A helical minibinder against DNA polymerase III subunit chi

This site on DNA polymerase III subunit chi, from Gammaproteobacteria, poses a mixed chemical problem. Aromatic rings and prolines lie beside acidic side chains and exposed loop backbone, so a binder must cover nonpolar surface without stranding polar groups.

Target sequence: MEITFYVLAADAPLSARLNTACRLVDKAWQQNRKVLVQAGGRAEAEAVDELLWSFRAESFIPHHLVGDGPTPPPPVRIGWEDSLPGDSRDILINLGAGIPAGFERFQRVIEIVAGTDAEREQARDHWREYRRLGYAVQAHELKG

Starting binder, 76 residues: NKEHELYLKLKERFVKQAEEFLKEGLSFEALKKEISKTIIRESSKVLNKEDQEIFYKLIIFYMKKFFEHRLRELNQ

Backbone model:
Amino acid sequence: MEITFYVLAADAPLSARLNTACRLVDKAWQQNRKVLVQAGGRAEAEAVDELLWSFRAESFIPHHLVGDGPTPPPPVRIGWEDSLPGDSRDILINLGAGIPAGFERFQRVIEIVAGTDAEREQARDHWREYRRLGYAVQAHELKG
Amino acid sequence: NKEHELYLKLKERFVKQAEEFLKEGLSFEALKKEISKTIIRESSKVLNKEDQEIFYKLIIFYMKKFFEHRLRELNQ
């Protein structure tokens, strides 16, 4: 399993965290990968759901909130509840304050480190916990 | 995955058509009518009949979500 922390530039705008998540979703989807975005709450999940239609001019990534939409499910879903969908096991993008139970079944886990002191401390907590559990973690800085 | 590749092939064209219809004040139902022939034609080349029906329903659903989202943005 691969765990990656994408570290935003110190001068990144407040919107950069969700926009970065959307760009990572898009890259994964174009490579025919499936993505679960785990939001920190319902409002954040709805914001990602909306932003995925519009973060780029020609964005048309098939997605909906976990529990919504038609069957079969799309390659991209956004959740906010504590339990992850059992059929999601490719890429997890974690936006929440904690590490979701069930993260261990994913091929790749992505964390996005934003600019506030609270968000940076939360990311450090996740980094330490992944390492305590025995996972190798990588960081990549994003220039913006 | 045949559905994924077909979706990628069609998406740029359909997004462009949706934006044109939005600028002209045309309805999603008019857009659906315009794109349906292309969906049916292209999917019949690569998908069996059952998968064509599923693909049609899914791409129409996502195009409607996209269209409704962009319409809300225009009205704000």
């Amino acid at each position: 399993m691969e765990i990656t922390f994408y570290v935003l530039a110190a001068d990144a705008p407040l919107s950069a965290r969700l926009n970065t998540a959307c760009r990572l979703v898009d890259k994964a989807w174009q490579q025919n990968r499936k993505v679960l975005v785990q939001a920190g709450g319902r409002a954040e999940a709805e914001a990602v759901d909306e932003l995925l239609w519009s973060f780029r001019a020609e964005s048309f990534i098939p997605h909906h909130l976990v529990g919504d939409g038609p069957t079969p499910p799309p390659p991209v879903r956004i959740g906010w509840e504590d339990s992850l969908p059992g059929d999601s096991r490719d890429i997890l993008i974690n936006l929440g304050a904690g590490i979701p139970a069930g993260f261990e079944r994913f091929q790749r886990v992505i964390e996005i480190v934003a600019g506030t002191d609270a968000e940076r401390e939360q990311a450090r907590d996740h980094w330490r916990e992944y390492r305590r559990l025995g996972y190798a973690v990588q960081a990549h800085e994003l220039k913006g | 995955n045949k559905e994924h590749e077909l979706y990628l092939k069609l998406k740029e064209r359909f997004v462009k058509q949706a934006e044109e219809f939005l600028k002209e004040g045309l309805s999603f139902e008019a857009l659906k009518k315009e794109i349906s022939k292309t969906i049916i034609r292209e999917s019949s080349k690569v998908l069996n009949k059952e998968d064509q029906e599923i693909f049609y329903k899914l791409i129409i659903f996502y195009m409607k979500k996209f269209f409704e989202h962009r319409l809300r943005e225009l009205n704000q």

The binder's first helix lies against target W29, E58 and F60, while its third runs past target E50, W53, F60 and a proline-rich loop. Every structure and outcome here reflects a computer model's reading of the interface, not an experiment. Each step makes one or more swaps in the binder and is compared with the parent, the best design so far.

1. Y62F removes the hydroxyl from a third-helix tyrosine that rests against target W53, F60, P62 and P74. The swap is predicted to destabilize the complex greatly, and no reliable binding pose remains. The hydroxyl evidently matters, although the parent's contacts show no hydrogen bond that would explain why.

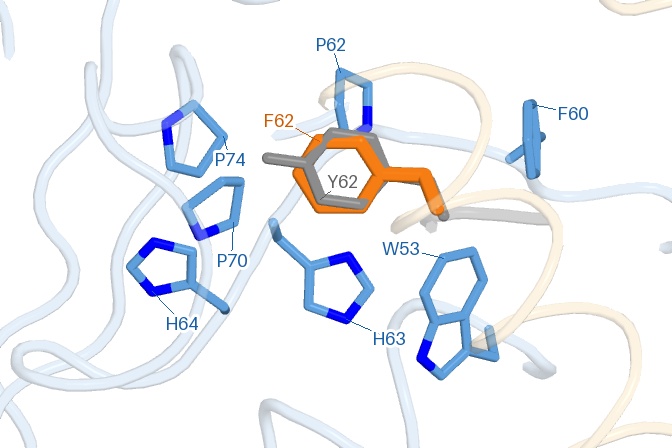
Y62F near target W53, F60, P62 and P74, with the old side chain in gray, the new one in orange and target residues in blue. Here and below, any dashes link polar atoms that lie close in one sampled model; the discussion ignores those that don't recur across predictions.

2. R70I replaces a third-helix arginine that hydrogen bonds to the backbone of target W53 and A57. Severe destabilization is predicted, with no dependable placement of the binder. Isoleucine's side chain cannot donate hydrogen bonds, so the target's carbonyls probably lose their partner.

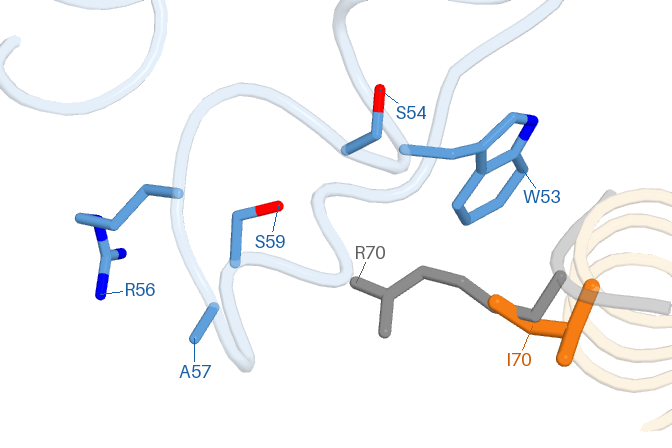
R70I beside target W53, R56, A57 and S59.

3. Y62D puts an acid in place of the tyrosine among the target's rings, and M63F enlarges its neighbor, which touches target F60. Together they are predicted to destabilize the complex strongly, leaving the pose uncertain. A carboxylate seems ill suited to this nonpolar patch, though M63F may share the blame.

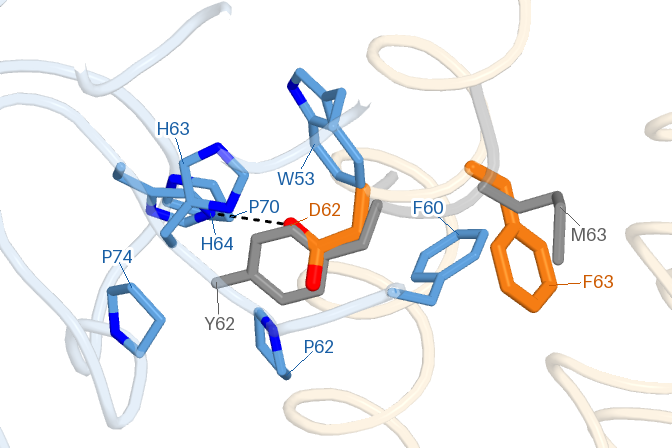
Y62D and M63F near target W53, F60 and P62.

4. N1S shortens the binder's first residue, which only grazes target N32. This swap is predicted to stabilize the complex, and the variant becomes the parent. Serine makes equally faint contact, so the interface offers no explanation.

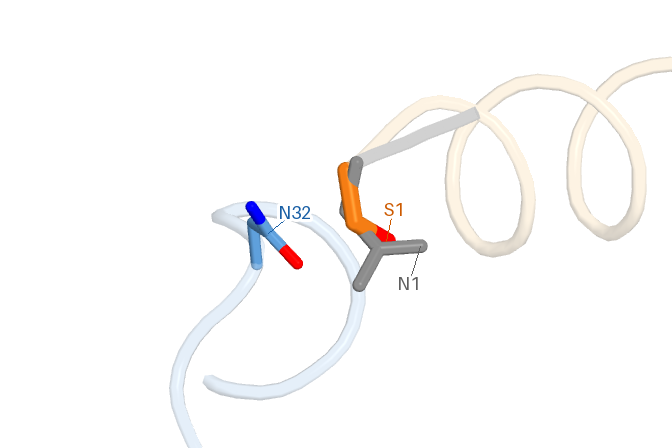
N1S next to target N32.

5. E12Y removes a first-helix acid lying against the like-charged target E58, while I59V and M63I alter third-helix residues touching target F60. The set is predicted to be highly destabilizing. Y12 still meets target E58 and I63 meets target F60, but V59 loses contact, and binder H69 and R70 lose backbone bonds to target E50 and A57. These losses may outweigh any relief of repulsion.

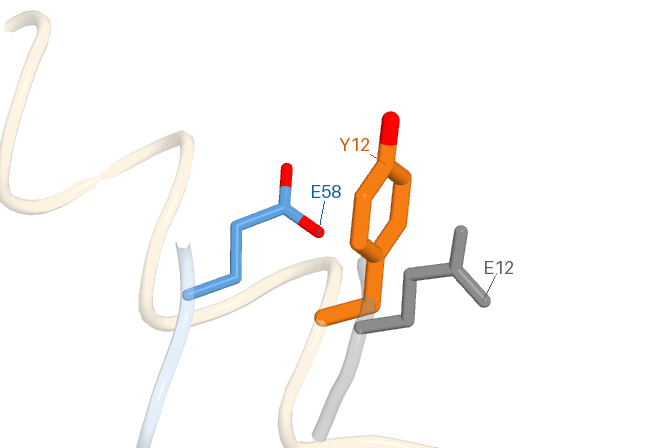
E12Y beside target E58.

6. E19N neutralizes a first-helix residue with no steady target contact, and F66L trims a third-helix ring lying on target W53 and F60. A large stabilization is predicted, and both swaps pass into the parent. L66 keeps both partners, N19 brushes target A57, and binder V15 gains contact with target E58, whose repulsion with binder E12 disappears. Leucine may fit the rings better, or shedding an acid may help near this acidic loop.

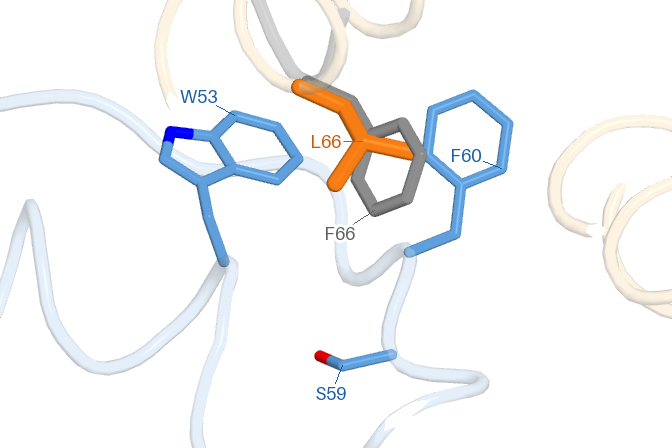
F66L among target W53, S59 and F60.

7. K57A shortens a third-helix lysine with no lasting target contact, and Y62F alters the tyrosine that now also reaches target P70. The pair is predicted to destabilize the complex severely, and the model cannot settle on a pose. Y62F did this alone in step 1, making it the likely cause.

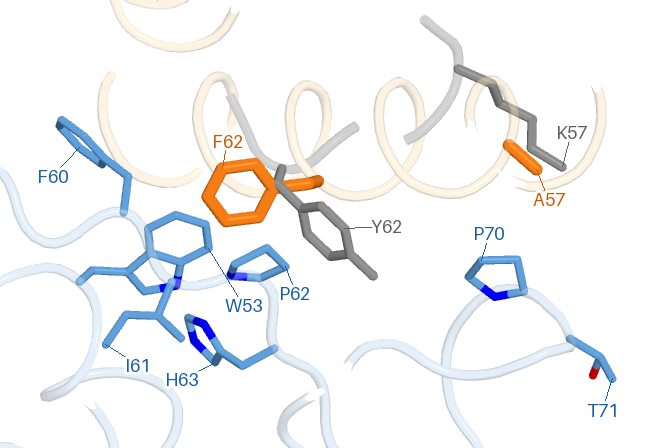
Y62F and K57A, with target W53, F60, P62 and P70.

8. H4R lengthens a first-helix histidine that bonds to the backbone of target W29 and Q30 and lies against both, as well as target N32. The prediction is a sharp loss of stability. Arginine bonds to target W29 and N32 but gives up Q30 and the packing on W29, while binder I59 and Y62 lose touch with target F60 and P70, respectively. The long side chain may shift the whole binder.

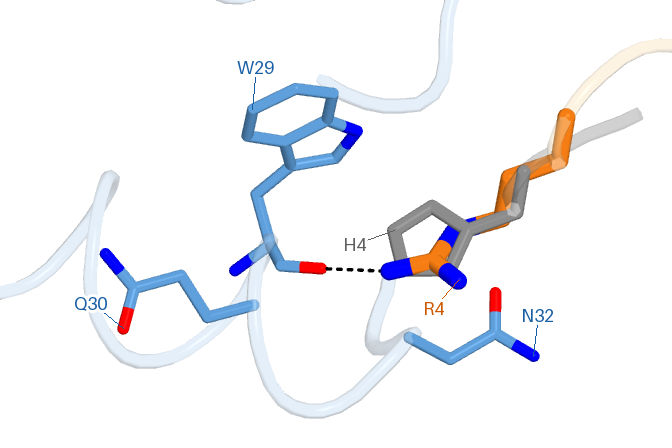
H4R beside target W29, Q30 and N32.

9. H4N replaces the same histidine, K57L changes the noncontacting lysine, and M63L changes a residue on target F60. These swaps are predicted to destabilize the complex. N4 bonds to target W29 and N32, L57 stays clear of the target, and L63 keeps its contact. Binder Y7, however, loses both packing and a backbone bond with target F60, a plausible cost that cannot be assigned to any one swap.

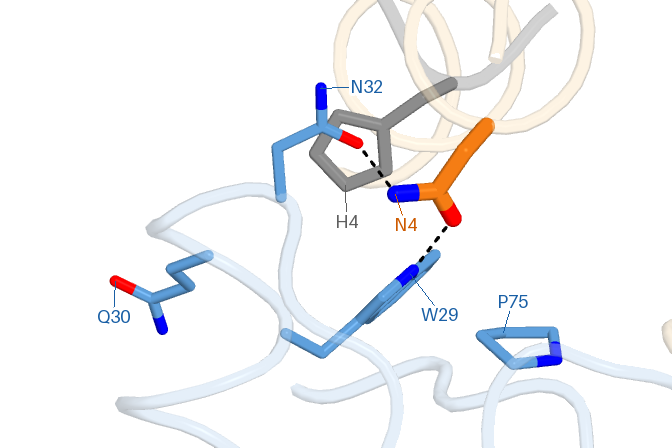
H4N near target W29, Q30 and N32.

10. L66F restores the ring on target W53 and F60, while R70Y replaces the arginine bonded to the backbone of target W53 and A57. The complex is predicted to become much less stable. F66 keeps its partners, but Y70 bonds only to target W53, and binder H4 loses target Q30. Two bulky rings a helical turn apart may crowd this stretch.

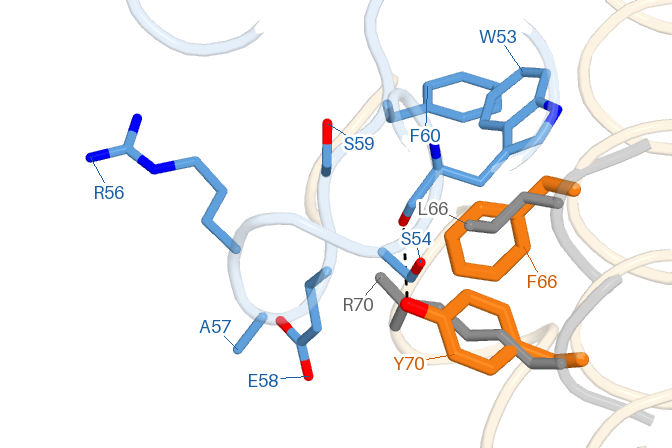
R70Y and L66F along target W53, A57 and F60.

11. Y7W enlarges a first-helix ring that touches target W29, F60 and P62 and bonds to the backbone of F60. Alongside it, F14D changes a residue with no steady target contact, and I59Y changes one resting on target F60. The combination is predicted to stabilize the complex, and all three swaps are carried forward. W7 and Y59 preserve the old contacts, and D14 makes none. Binder N19 gains a backbone bond to target A57, though binder R72 loses its salt bridge with target E50. Larger rings may cover target F60 better, but their contribution is not isolated.

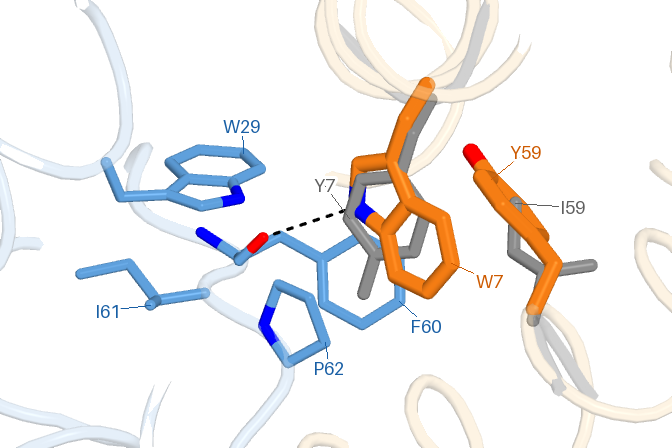
Y7W and I59Y around target W29, F60 and P62.

12. H4T shrinks the histidine bonded to the backbone of target W29 and Q30. Predicted stability is essentially unchanged, and the parent stays. Threonine touches target W29 and N32 and bonds to N32, as does the backbone of binder S1. A compact polar residue can apparently compensate with different bonds.

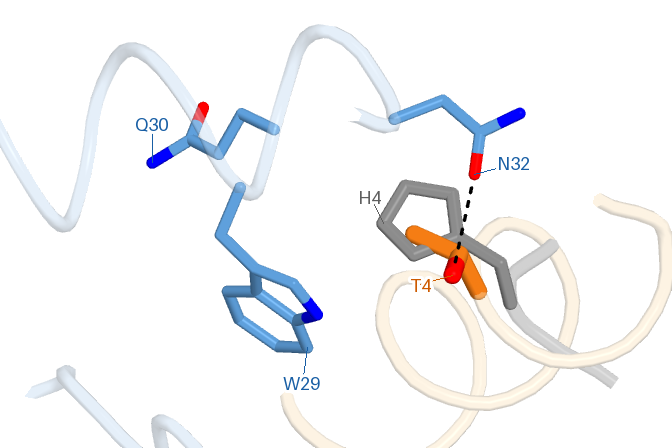
H4T beside target W29, Q30 and N32.

13. Three swaps change the third helix: K65L at a contact with target W53, E73R at a hydrogen bond to target S54, and R70L where arginine now bonds to the backbone of target W53, R56, A57 and S59. They are predicted to destabilize the complex greatly, and no credible pose emerges. As in step 2, a nonpolar residue at binder position 70 is a likely culprit, though the other swaps may contribute.

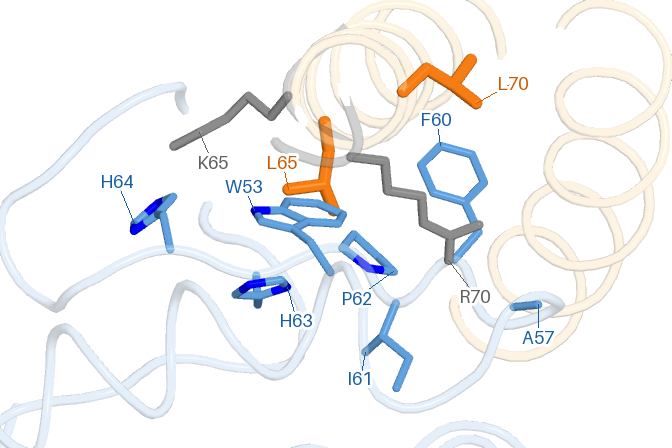
R70L and K65L near target W53, A57 and F60, with the variant laid onto the parent's pose.

14. N19A removes the amide that bonds to the backbone of target A57. No appreciable change in stability is predicted, so the parent keeps asparagine. Alanine makes no steady contact, which suggests that this bond is dispensable and is unlikely to explain the earlier gains.

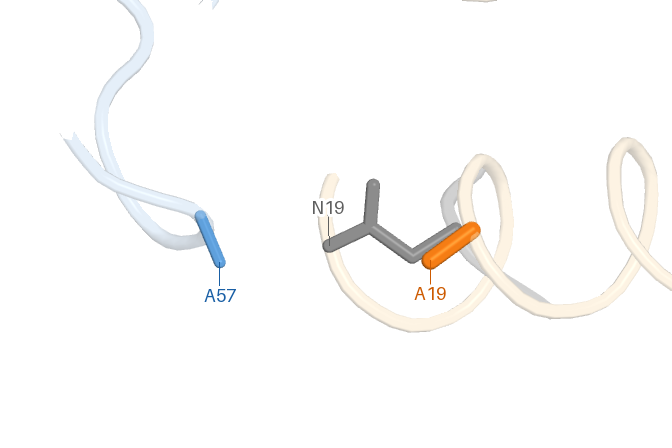
N19A near target A57.

15. N19H replaces that amide, H69R replaces a third-helix histidine that touches target E50 and W53 and bonds to E50 and S54, and R70Y replaces the backbone-binding arginine. Destabilization is predicted. H19 merely skims target A57, and binder R69 and R72 form salt bridges with target E50. Y70 bonds only to target A57, and binder E73 loses target S54. The new charge pairs apparently do not repay the lost hydrogen bonds.

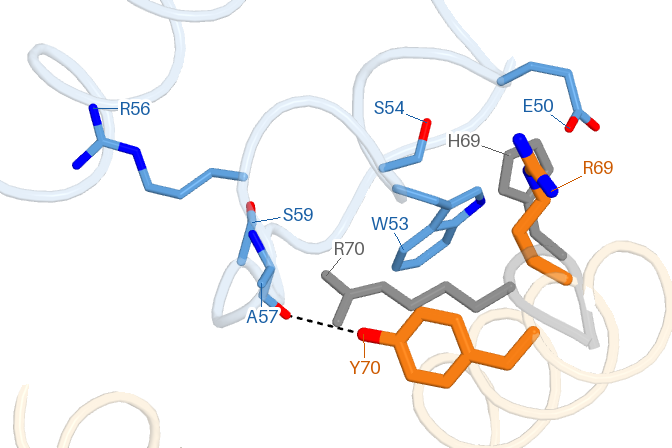
R70Y and H69R along target E50, W53, S54 and A57.

16. R70H shortens the arginine bonded to the backbone of target W53, R56, A57 and S59. The complex is predicted to be about as stable as before, and the parent is retained. Histidine bonds to the backbone of target W53 and rests on S54, while binder K16 reaches target E58. A compact donor may suffice here, even though binder N19, H69 and E73 also lose bonds.

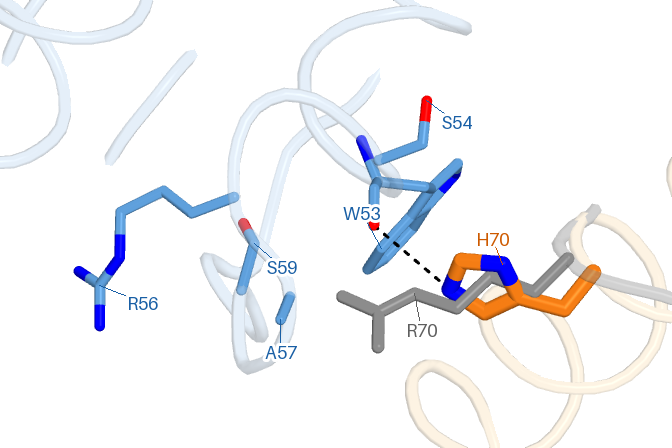
R70H beside target W53, S54 and A57.

17. H4K replaces the histidine at target W29 and Q30, W7Y shrinks the ring bonded to the backbone of target F60, and Y62D replaces the tyrosine spanning target W53, F60 and the prolines. This combination is predicted to destabilize the complex heavily. K4 keeps the backbone bonds, but Y7 loses its own, and D62 no longer reaches target P70 or P74. Reduced aromatic cover and an acid among nonpolar groups probably both hurt.

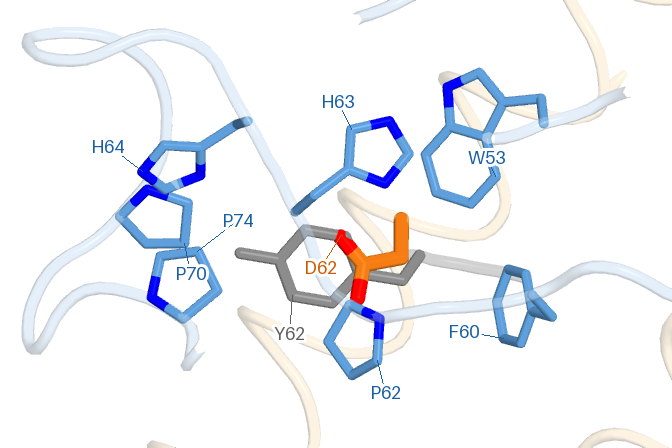
Y62D among target W53, F60, P62, P70 and P74.

18. L8P replaces a first-helix leucine that lies on target W29. The swap is predicted to destabilize the complex. Proline makes no steady contact, and binder H4 also loses its hold on target W29. Lacking a backbone NH, proline probably distorts the helical turn that presents both residues.

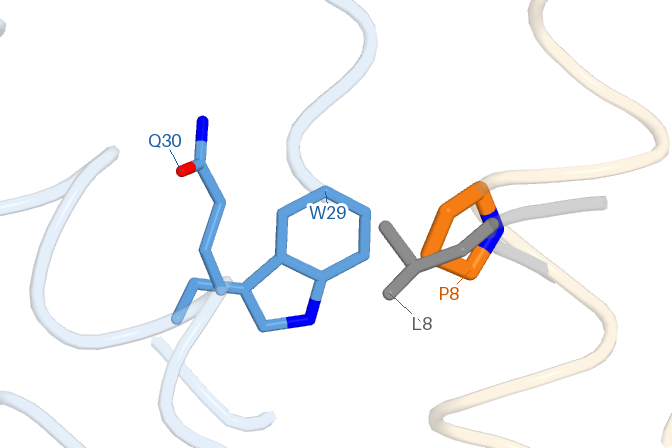
L8P near target W29 and Q30.

19. F61W enlarges a third-helix ring resting on target P70. The predicted effect on stability is negligible, and the parent stands. Tryptophan touches the same proline and finds no new partner, so its extra surface seems to go unused.

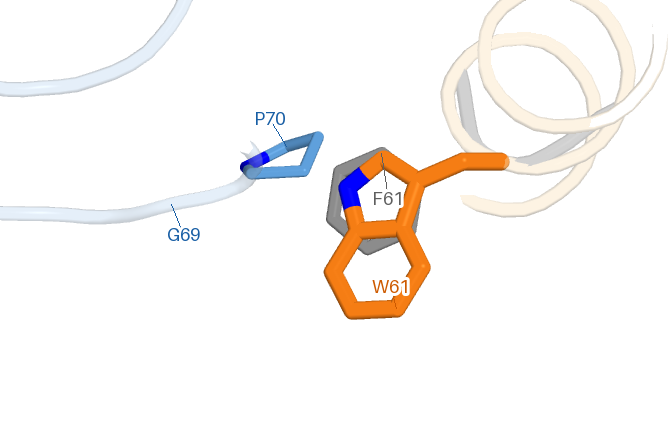
F61W beside target G69 and P70.

The best design is the one from step 11, carrying N1S, Y7W, F14D, E19N, I59Y and F66L. Its modelled interface is well defined, and its complex is predicted to be far more stable than the starting one.

Final binder: SKEHELWLKLKERDVKQANEFLKEGLSFEALKKEISKTIIRESSKVLNKEDQEIFYKLYIFYMKKLFEHRLRELNQ

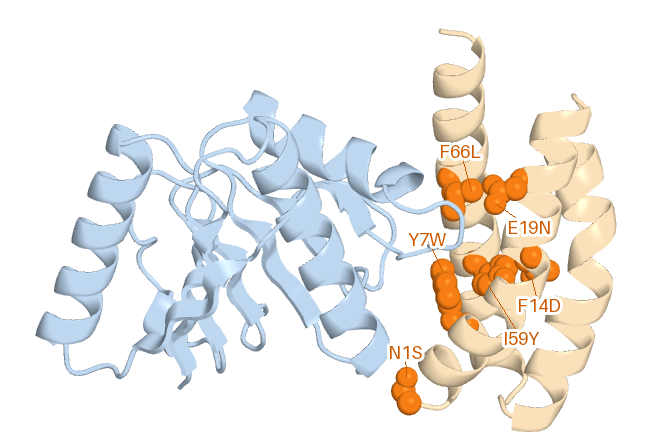
The final complex, with the target in pale blue, the binder in pale orange and side chains that differ from the start as orange spheres.

The predictions favor a binder that covers target W29, W53, F60 and the nearby prolines with rings and aliphatic side chains. Tyrosine at binder position 62 is central, and even phenylalanine is a poor substitute. Binder W7, Y59 and L66 complete the favored arrangement, although each arrived with other swaps. Binder L8 supports the contact with target W29, and position 61 accepts phenylalanine or tryptophan.

At the polar edges, the predictions favor arginine or histidine at binder position 70, donating to the backbone around target W53, and histidine or threonine at position 4, near target W29 and N32. They argue against aliphatic residues at 70, an acid at 62, long basic side chains at 4 and proline at 8. Variants with tyrosine at 70 also fare poorly, and salt bridges to target E50 appear to be optional.